# Designing a nanobody against a viral VRR-NUC domain protein

The surface covered by the nanobody in this study was built from two helices, a β-strand and neighbouring loops, with aromatic and aliphatic side chains lying among charged ones. It belonged to a VRR-NUC domain-containing protein from a viral metagenome, and the sequence used may be only one domain of that protein.

Target sequence: MIVKLKISEADWQQTVIELAKLSGWSVAHFRSVRVQRKDGSVYYQTPVQADGSGFVDLILAKEGHSVVFAELKVGRNKPSPEQKAWLELLASCPNSQVFLWYPEDFEDVKWILLGGQNNETGGINHGR

Starting nanobody: QVQLVESGGGLVQAGDSLTLSCAASGRTISNYPVGWFRQHPGKEREFVASIAPASRRTYYADSVKGRFTISRDDVKNMVYLQMNSLKPEDTAVYYCAAALRTGVLDDPDDVDYWGQGTQVTVSS

Backbone model:
């Protein structure tokens, strides 16, 4: 029998945000907000404009490091087509790193945020 | 925007060795897990081997452990599969693969970029 621990996407996002902040990164989180319609019904949306549909959950920045864009998912959830398009577009940009992270990837997340791109010599880490 | 092109497939005899190569273009793959999958006739693609970015940890299907070795050269933007002690059951189309997800790449549903495939045929 396989025992699986379920974690919500919100809890996973919070876990990554907290690790990043403890590791010295500045973090911007683009989260959904509750919106109530005139008829009393409720839906959730991320308040973004222009080409913002499907944009990543997190932008992480630390002086001397490449900027990090991260999409966070849990379980078997996949990026939407819009999210995938953003991930691919951002990955084509110079001087950025783009990730799609699941809770099972937490060891790699720690590697990236804690030491994989250490900037003690100007943002280059050669020993990873 | 990543393009993957396999080479090195062919017809060999059981017990032979063969090296598959995968050239990536359009963008560096240094931040992505990369690997190899294979498809036997009439079957779904199955995991063969993968190698993590940075740490270079390697992962193998049980059927190929000890016989196959995956490696990567991020400077040349290349992925390799050294296949030793080939068996007729290794006959398949081999696909190079890469994923945006940074974890272990062992599920074809996680693959974001596929190569065109290269045929490996192992005769008895």
């Amino acid at each position: 029998m396989i025992v699986k621990l379920k974690i919500s996407e919100a809890d996973w996002q919070q876990t990554v945000i907290e690790l990043a902040k403890l590791s010295g990164w500045s973090v911007a989180h683009f989260r959904s907000v509750r919106v109530q319609r005139k008829d009393g019904s409720v839906y959730y949306q991320t308040p973004v404009q222009a080409d913002g549909s499907g944009f990543v959950d997190l932008i992480l920045a630390k002086e001397g490091h490449s900027v990090v864009f991260a999409e966070l998912k849990v379980g078997r959830n996949k990026p939407s087509p819009e999210q995938k398009a953003w991930l691919e577009l951002l990955a084509s940009c110079p001087n950025s790193q783009v990730f799609l992270w699941y809770p099972e990837d937490f060891e790699d997340v720690k590697w990236i945020l804690l030491g994989g791109q250490n900037n003690e010599t100007g943002g280059i880490n050669h020993g990873r | 925007q990543v393009q993957l092109v396999e080479s090195g497939g062919g017809l060999v005899q059981a017990g032979d060795s063969l090296t598959l190569s995968c050239a990536a273009s359009g963008r560096t793959i240094s931040n992505y897990p990369v690997g190899w999958f294979r498809q036997h006739p009439g079957k779904e693609r199955e995991f063969v081997a993968s190698i993590a970015p940075a740490s270079r940890r390697t992962y193998y299907a049980d059927s190929v452990k000890g016989r196959f070795t995956i490696s990567r050269d991020d400077v040349k933007n290349m992925v390799y599969l050294q296949m030793n002690s080939l068996k007729p059951e290794d006959t398949a189309v081999y696909y190079c693969a890469a994923a945006l997800r940074t974890g272990v790449l062992d599920d074809p549903d996680d693959v974001d970029y596929w190569g065109q495939g290269t045929q490996v045929t192992v005769s008895s």

All structures and binding effects described here were model predictions, and experiments might show something different. Residues were numbered sequentially along each chain, with no antibody numbering scheme. Each mutant was made from the best design so far, called the working design, and compared with it. The first working design was the starting nanobody, which had no reliably predicted binding mode.

## Asp112His

Swapping the binder's Asp112, in CDR3, for histidine left predicted binding essentially unchanged. His112 rested against the target's Glu88, but the parent offered no trustworthy pose for comparison. That contact brought no evident advantage, and the starting sequence remained the working design.

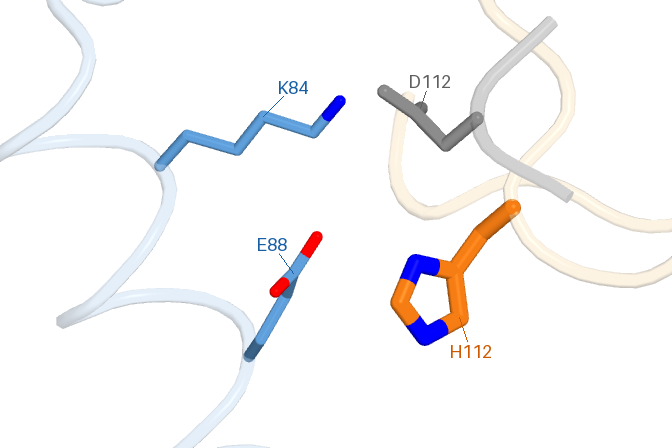
Asp112His near the target's Lys84 and Glu88, with the old side chain in gray, the new one in orange and target residues in blue. Here and below, any dashes link polar atoms that lie close in one sampled model; the description keeps to bonds found in a majority of the models.

## Pro53Trp and Leu100Tyr

The double mutant carrying Pro53Trp in CDR2 and Leu100Tyr in CDR3 ranked better, and it had the defined pose its parent lacked. The binder's Trp53 lay against the target's Phe99, Ile112 and Ile124, hydrophobic partners well suited to a broad indole ring. Its Tyr100 packed on Leu87, Glu88 and Ala91 of a target helix and made a backbone-to-backbone hydrogen bond with the target's Leu100.

Both rings plausibly helped seat the nanobody, although this comparison could not divide the credit. The pair was carried into the working design.

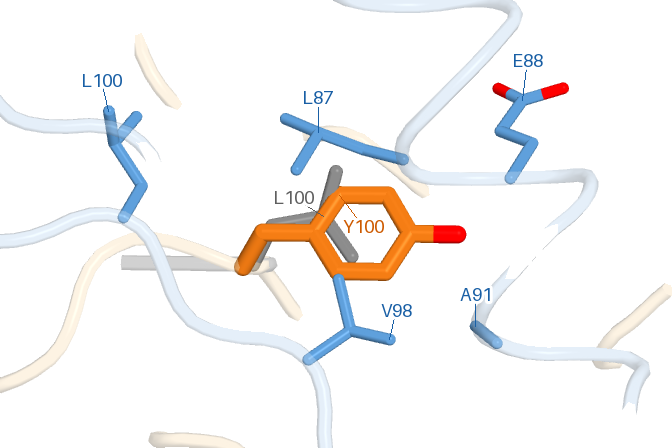
Leu100Tyr with the target's Leu87, Glu88, Ala91, Val98 and Leu100.

## Gly103Glu

Predicted binding was far weaker with Gly103Glu in CDR3. The binder's Gly103 had only grazed the target's Asp105 and Asp108, and the mutant could not be placed with confidence. Glutamate probably brought unwelcome bulk and negative charge beside those two carboxylates. The loop may also have needed glycine's backbone freedom.

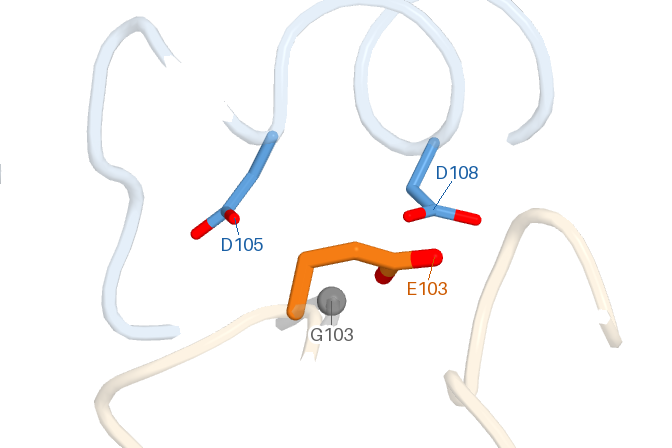
Gly103Glu, overlaid on the earlier pose, with the target's Asp105 and Asp108.

## Asp110Thr

The CDR3 swap Asp110Thr was predicted to destabilize the complex severely. The binder's Asp110 had formed a salt bridge with Lys78 in a target loop, and with threonine no dependable pose emerged. A neutral hydroxyl cannot replace a carboxylate in an ion pair, so the lost charge was the likely cause.

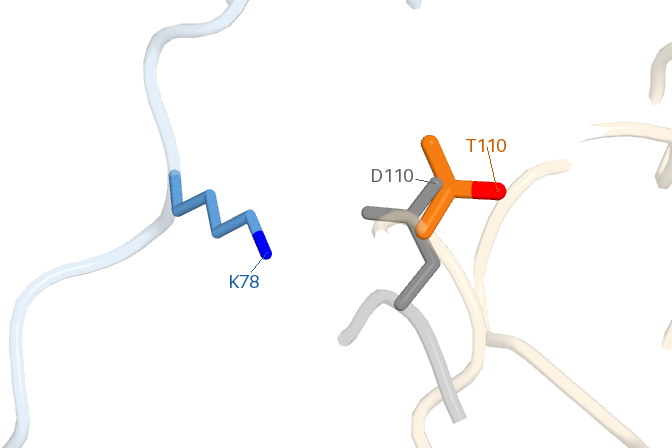
Asp110Thr beside the target's Lys78.

## Asp112Thr

The Asp112Thr mutant was inferior by the score. In the working design, the binder's Asp112 formed a salt bridge with the target's Lys84, whereas Thr112 merely brushed the target's Glu88. Elsewhere, the binder's Asp107 gained a salt bridge with the target's Lys78, and its Thr102 traded packing on the target's Asp108 for packing on Phe99.

These rearrangements apparently did not repay the lost ion pair. Histidine had cost nothing at this position, but it had been tested before the nanobody had a settled pose.

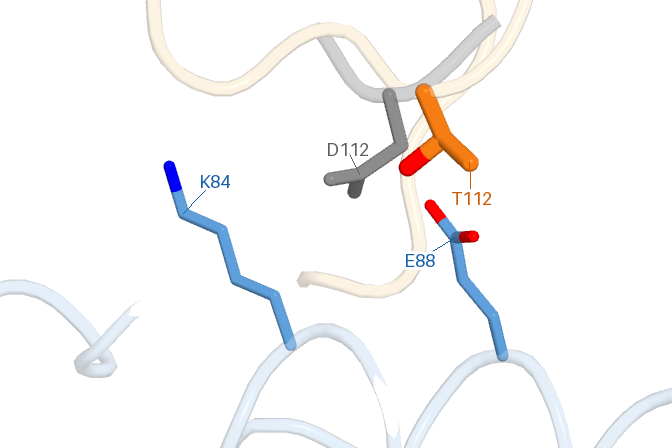
Asp112Thr with the target's Lys84 and Glu88.

## Arg101Gly

With Arg101Gly in CDR3, predicted affinity was much lower. The binder's Arg101 had packed against the target's Leu100 and Tyr102 while forming a salt bridge with Asp105. Arginine can do both jobs because its charged tip sits on a long hydrocarbon stem. Glycine could do neither, which probably explained why the mutant had no well-defined pose.

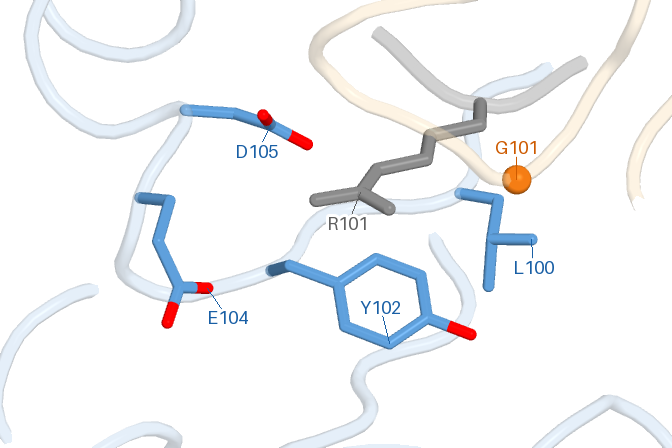
Arg101Gly, overlaid on the earlier pose, with the target's Leu100, Tyr102, Glu104 and Asp105.

## Arg56Leu

Arg56Leu, in CDR2, made predicted binding much stronger. The local contact hardly changed, since both side chains packed on the target's His126. The one gain lay elsewhere, in a hydrogen bond from the binder's Asn31, in CDR1, to the target's Gln97.

A smaller, uncharged residue may have let the loops settle more favorably, but the contacts did not account for so large an effect. Leu56 joined the working design.

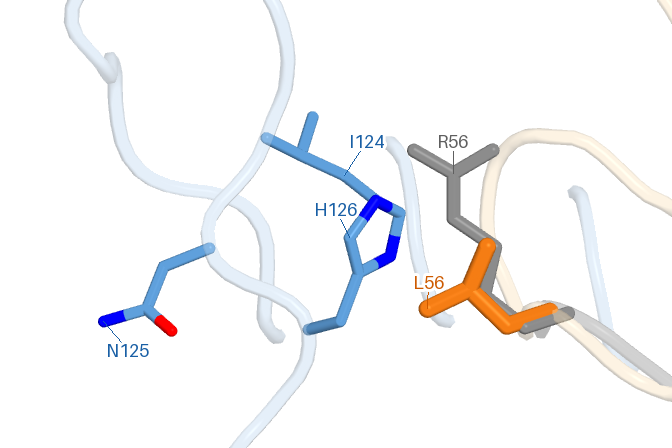
Arg56Leu with the target's Ile124, Asn125 and His126.

## Thr102Ser

The mutant with Thr102Ser in CDR3 ranked far worse. The binder's Thr102 had made a backbone-to-backbone hydrogen bond with the target's Leu100, hydrogen-bonded to Trp101, and packed on Trp101 and Asp108. With serine, the pose became uncertain.

Serine keeps the hydroxyl and lacks only a methyl group. That methyl may have filled a small space at the interface, and threonine's β-branching may have favored the extended backbone needed to pair with the target's strand.

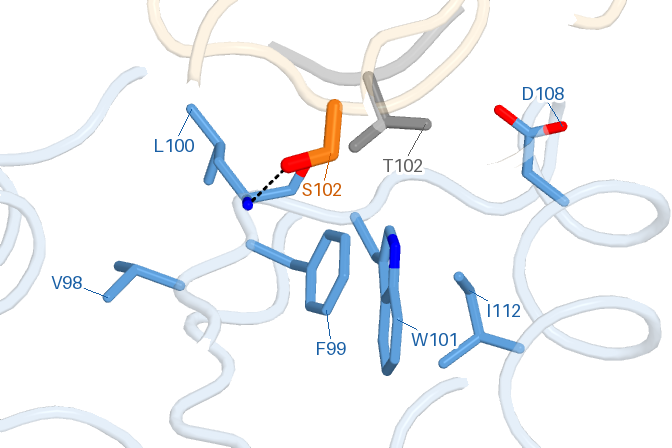
Thr102Ser with the target's Val98, Phe99, Leu100, Trp101, Asp108 and Ile112.

## Tyr100Leu

Reversing an earlier swap with Tyr100Leu greatly lowered predicted affinity. The binder's Tyr100 had packed on the target's Glu88 and Ala91 and shared a backbone hydrogen bond with the target's Leu100. The leucine mutant had no convincing pose, although it still carried Trp53.

This isolated one half of the earlier pair. Leucine has the same backbone groups as tyrosine, so the ring's broader contact with the helix was probably what mattered.

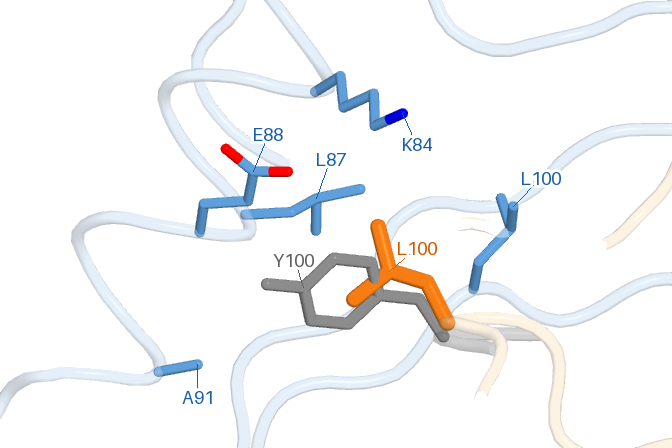
Tyr100Leu with the target's Lys84, Leu87, Glu88, Ala91 and Leu100.

## Pro33Ala and Thr102Ser

Combining Pro33Ala in CDR1 with Thr102Ser gave far weaker predicted binding. Neither residue at binder position 33 touched the target consistently. Ser102 kept the backbone bond to the target's Leu100, but it now packed on Phe99 and Leu100 and lost its contacts with Trp101 and Asp108.

The pose shifted. The binder's Asp109 and Asp110 found salt bridges with the target's Arg76 and Lys4, respectively, while its Arg27 left the target's Ala91 and its Asn31 left Gln97 and Phe99. New ion pairs were thus no guarantee of a better design. Because Thr102Ser had been costly alone, the effect of Pro33Ala remained unknown.

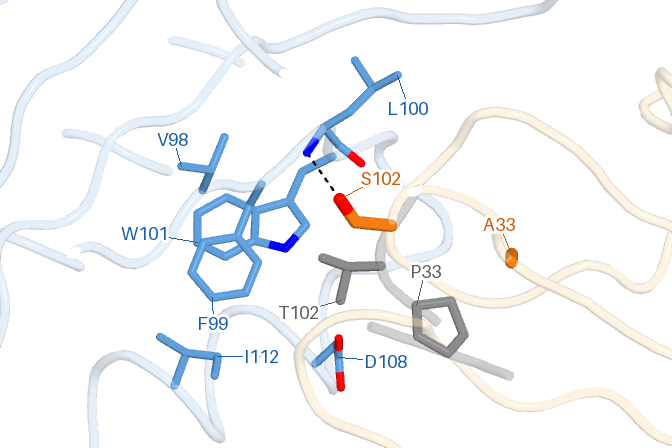
Thr102Ser in the mutant also carrying Pro33Ala, with the target's Phe99, Leu100, Trp101 and Asp108.

## Arg101Trp

Arg101Trp proved far inferior by the score. The binder's Arg101 had by now formed salt bridges with both Glu104 and Asp105 of the target, besides packing on Leu100 and Tyr102. Tryptophan offered ample surface but no charge, and no reliable pose was found. Together with the glycine mutant, this suggested that the site favored a long, positively charged side chain, for which bulk was no substitute.

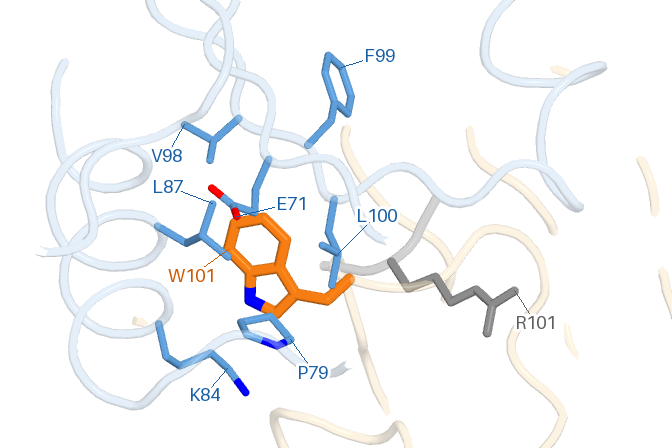
Arg101Trp, overlaid on the earlier pose, with target residues including Lys84, Leu87, Val98, Phe99 and Leu100.

## Tyr113Val

At the end of CDR3, Tyr113Val was predicted to destabilize the complex greatly. The binder's Tyr113 had hydrogen-bonded to the target's Glu88, and the valine mutant's placement was uncertain. Valine lacks both the reach and the hydroxyl for such a bond. The ring may also have supported the loop itself, so the hydrogen bond was not necessarily the whole explanation.

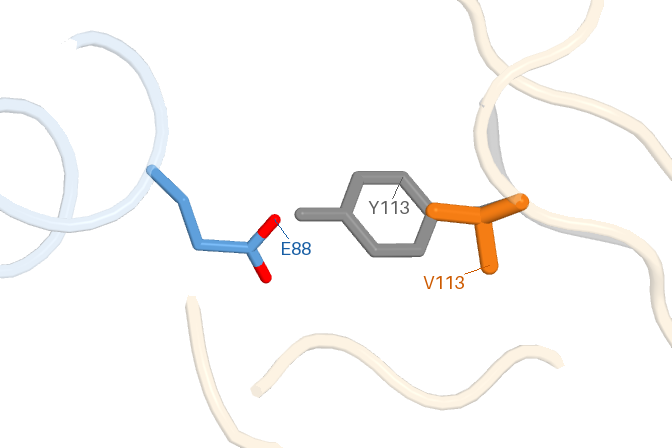
Tyr113Val, overlaid on the earlier pose, with the target's Glu88.

## Ser55Arg

Predicted affinity was higher after the CDR2 swap Ser55Arg. The binder's Ser55 had hydrogen-bonded to the target's Asp108 through both backbone and side chain. Arg55 gave up those bonds, packed on the target's Trp111 and made a backbone hydrogen bond to Asn118. Arginine suits a tryptophan neighbour because its stem and flat guanidinium group can lie along the ring.

The binder's Trp53 also gained packing on the target's Trp111 and a backbone bond to Asn118. Its Tyr32 gained a hydrogen bond to the backbone of the target's Val98, while its Ala54 lost contact with Ile112. The benefit probably came from this wider resettling, and Arg55 entered the working design.

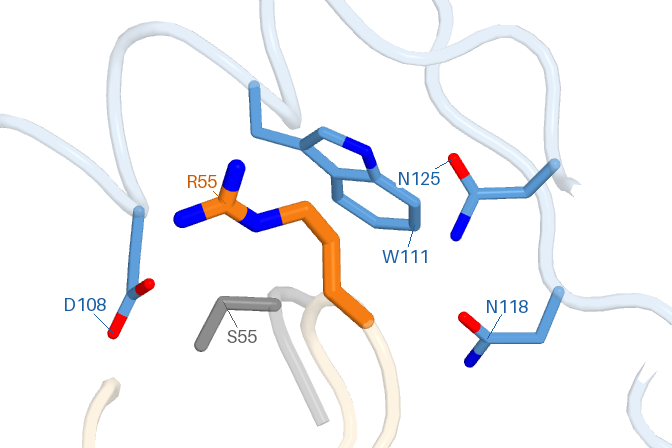
Ser55Arg with the target's Asp108, Trp111, Asn118 and Asn125.

## Leu56Arg and Thr102Ser

The mutant pairing Leu56Arg with Thr102Ser ranked much worse. Like the leucine it replaced, the binder's Arg56 packed on the target's Asn118, and it added a hydrogen bond to the backbone of Asn119. Ser102 kept the hydrogen bonds to the target's Leu100 and Trp101 but lost the packing on Trp101 and Asp108.

Both substituted residues had been disfavored in earlier single comparisons, so their shares could not be separated. The result did fit the idea that threonine supplied more than hydrogen bonds.

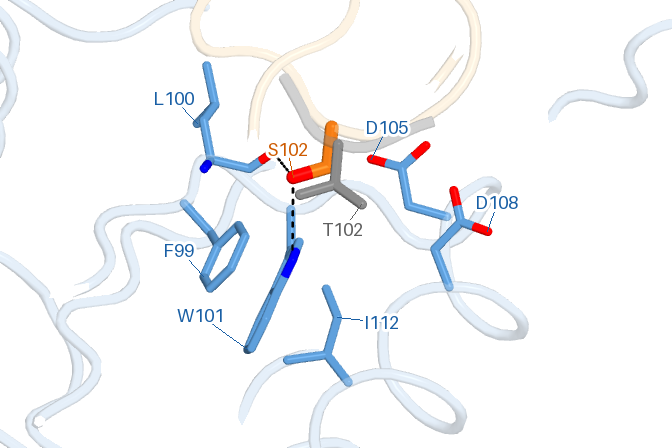
Thr102Ser with the target's Phe99, Leu100, Trp101, Asp105, Asp108 and Ile112.

## Asp112Glu

Asp112Glu left predicted binding much weaker. The binder's Glu112 preserved the salt bridge with the target's Lys84 but lost aspartate's packing against it. The pose shifted, and in CDR1, Asn31 lost its contacts with the target's Gln97 and Tyr32 lost its bond to the backbone of Val98.

Accommodating one extra methylene may have displaced the nanobody. Read alongside the threonine mutant, this suggested that both charge and length mattered here once the pose was established.

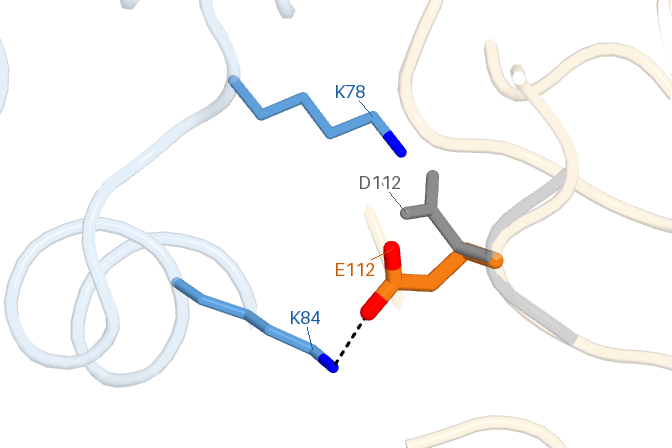
Asp112Glu, with the previous binder overlaid on the new pose, beside the target's Lys78 and Lys84.

## Val34Met and Thr102Ser

Val34Met in CDR1, together with Thr102Ser, was predicted to destabilize the complex by a wide margin. Binder position 34 made no lasting target contact as either residue. Ser102 again kept its hydrogen bonds to the target's Leu100 and Trp101 while losing the packing on Trp101 and Asp108. The pose moved, and the binder's Tyr32 lost its bond to the backbone of the target's Val98. Serine could have accounted for the decline, so methionine could not be judged separately.

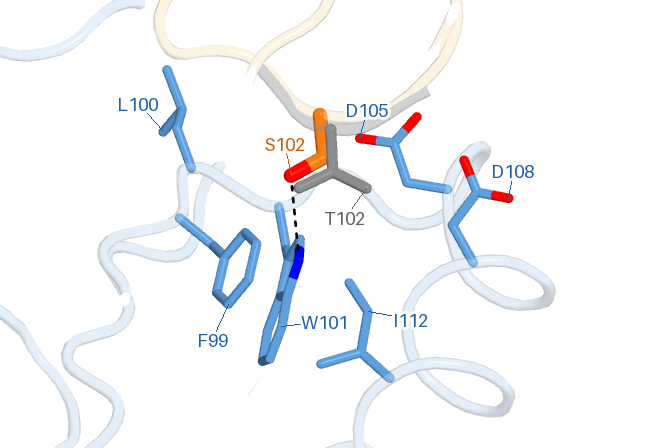
Thr102Ser among the target's Phe99, Leu100, Trp101, Asp105, Asp108 and Ile112.

## The resulting design

The best design was the Ser55Arg mutant, which also carried Pro53Trp, Arg56Leu and Leu100Tyr. It ranked far better than the starting nanobody, and its interface was predicted with confidence.

Final sequence: QVQLVESGGGLVQAGDSLTLSCAASGRTISNYPVGWFRQHPGKEREFVASIAWARLRTYYADSVKGRFTISRDDVKNMVYLQMNSLKPEDTAVYYCAAAYRTGVLDDPDDVDYWGQGTQVTVSS

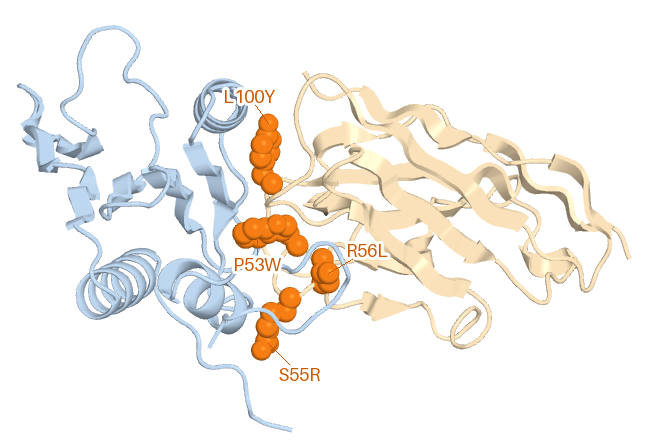
The whole final complex, with the target in pale blue, the binder in pale orange and side chains that differ from the start as orange spheres.

## What the target wanted from a binder

The predictions favored a CDR3 fitted closely to the target's strand. Binder position 100 preferred tyrosine against the helix at the target's Leu87 and Glu88. Position 101 preferred arginine, reaching the target's Glu104 and Asp105, and position 102 preferred threonine, bonded to the target's Leu100 and packed on Trp101. Aspartates at binder positions 110 and 112 matched the target's Lys78 and Lys84. The binder's Gly103 and Tyr113 were also worth keeping, although neither made a steady contact in the final model.

In CDR2, the favored combination placed Trp53 on the target's Phe99, Trp111 and Ile112, Arg55 on Trp111, and an uncharged Leu56 beside Asn118, though Trp53 was never tested alone. The binder's Arg57 paired with the target's Asp108, and its Asn31 and Tyr32 bonded to the target's Gln97 and Val98, but none of these three was varied.

The predictions disfavored adding an acid beside the target's Asp105 and Asp108, removing the CDR3 charges that paired with the target, and replacing either CDR3 tyrosine with an aliphatic residue. They also disfavored the seemingly conservative swaps Thr102Ser and Asp112Glu, in which a single carbon was enough to upset the modelled fit.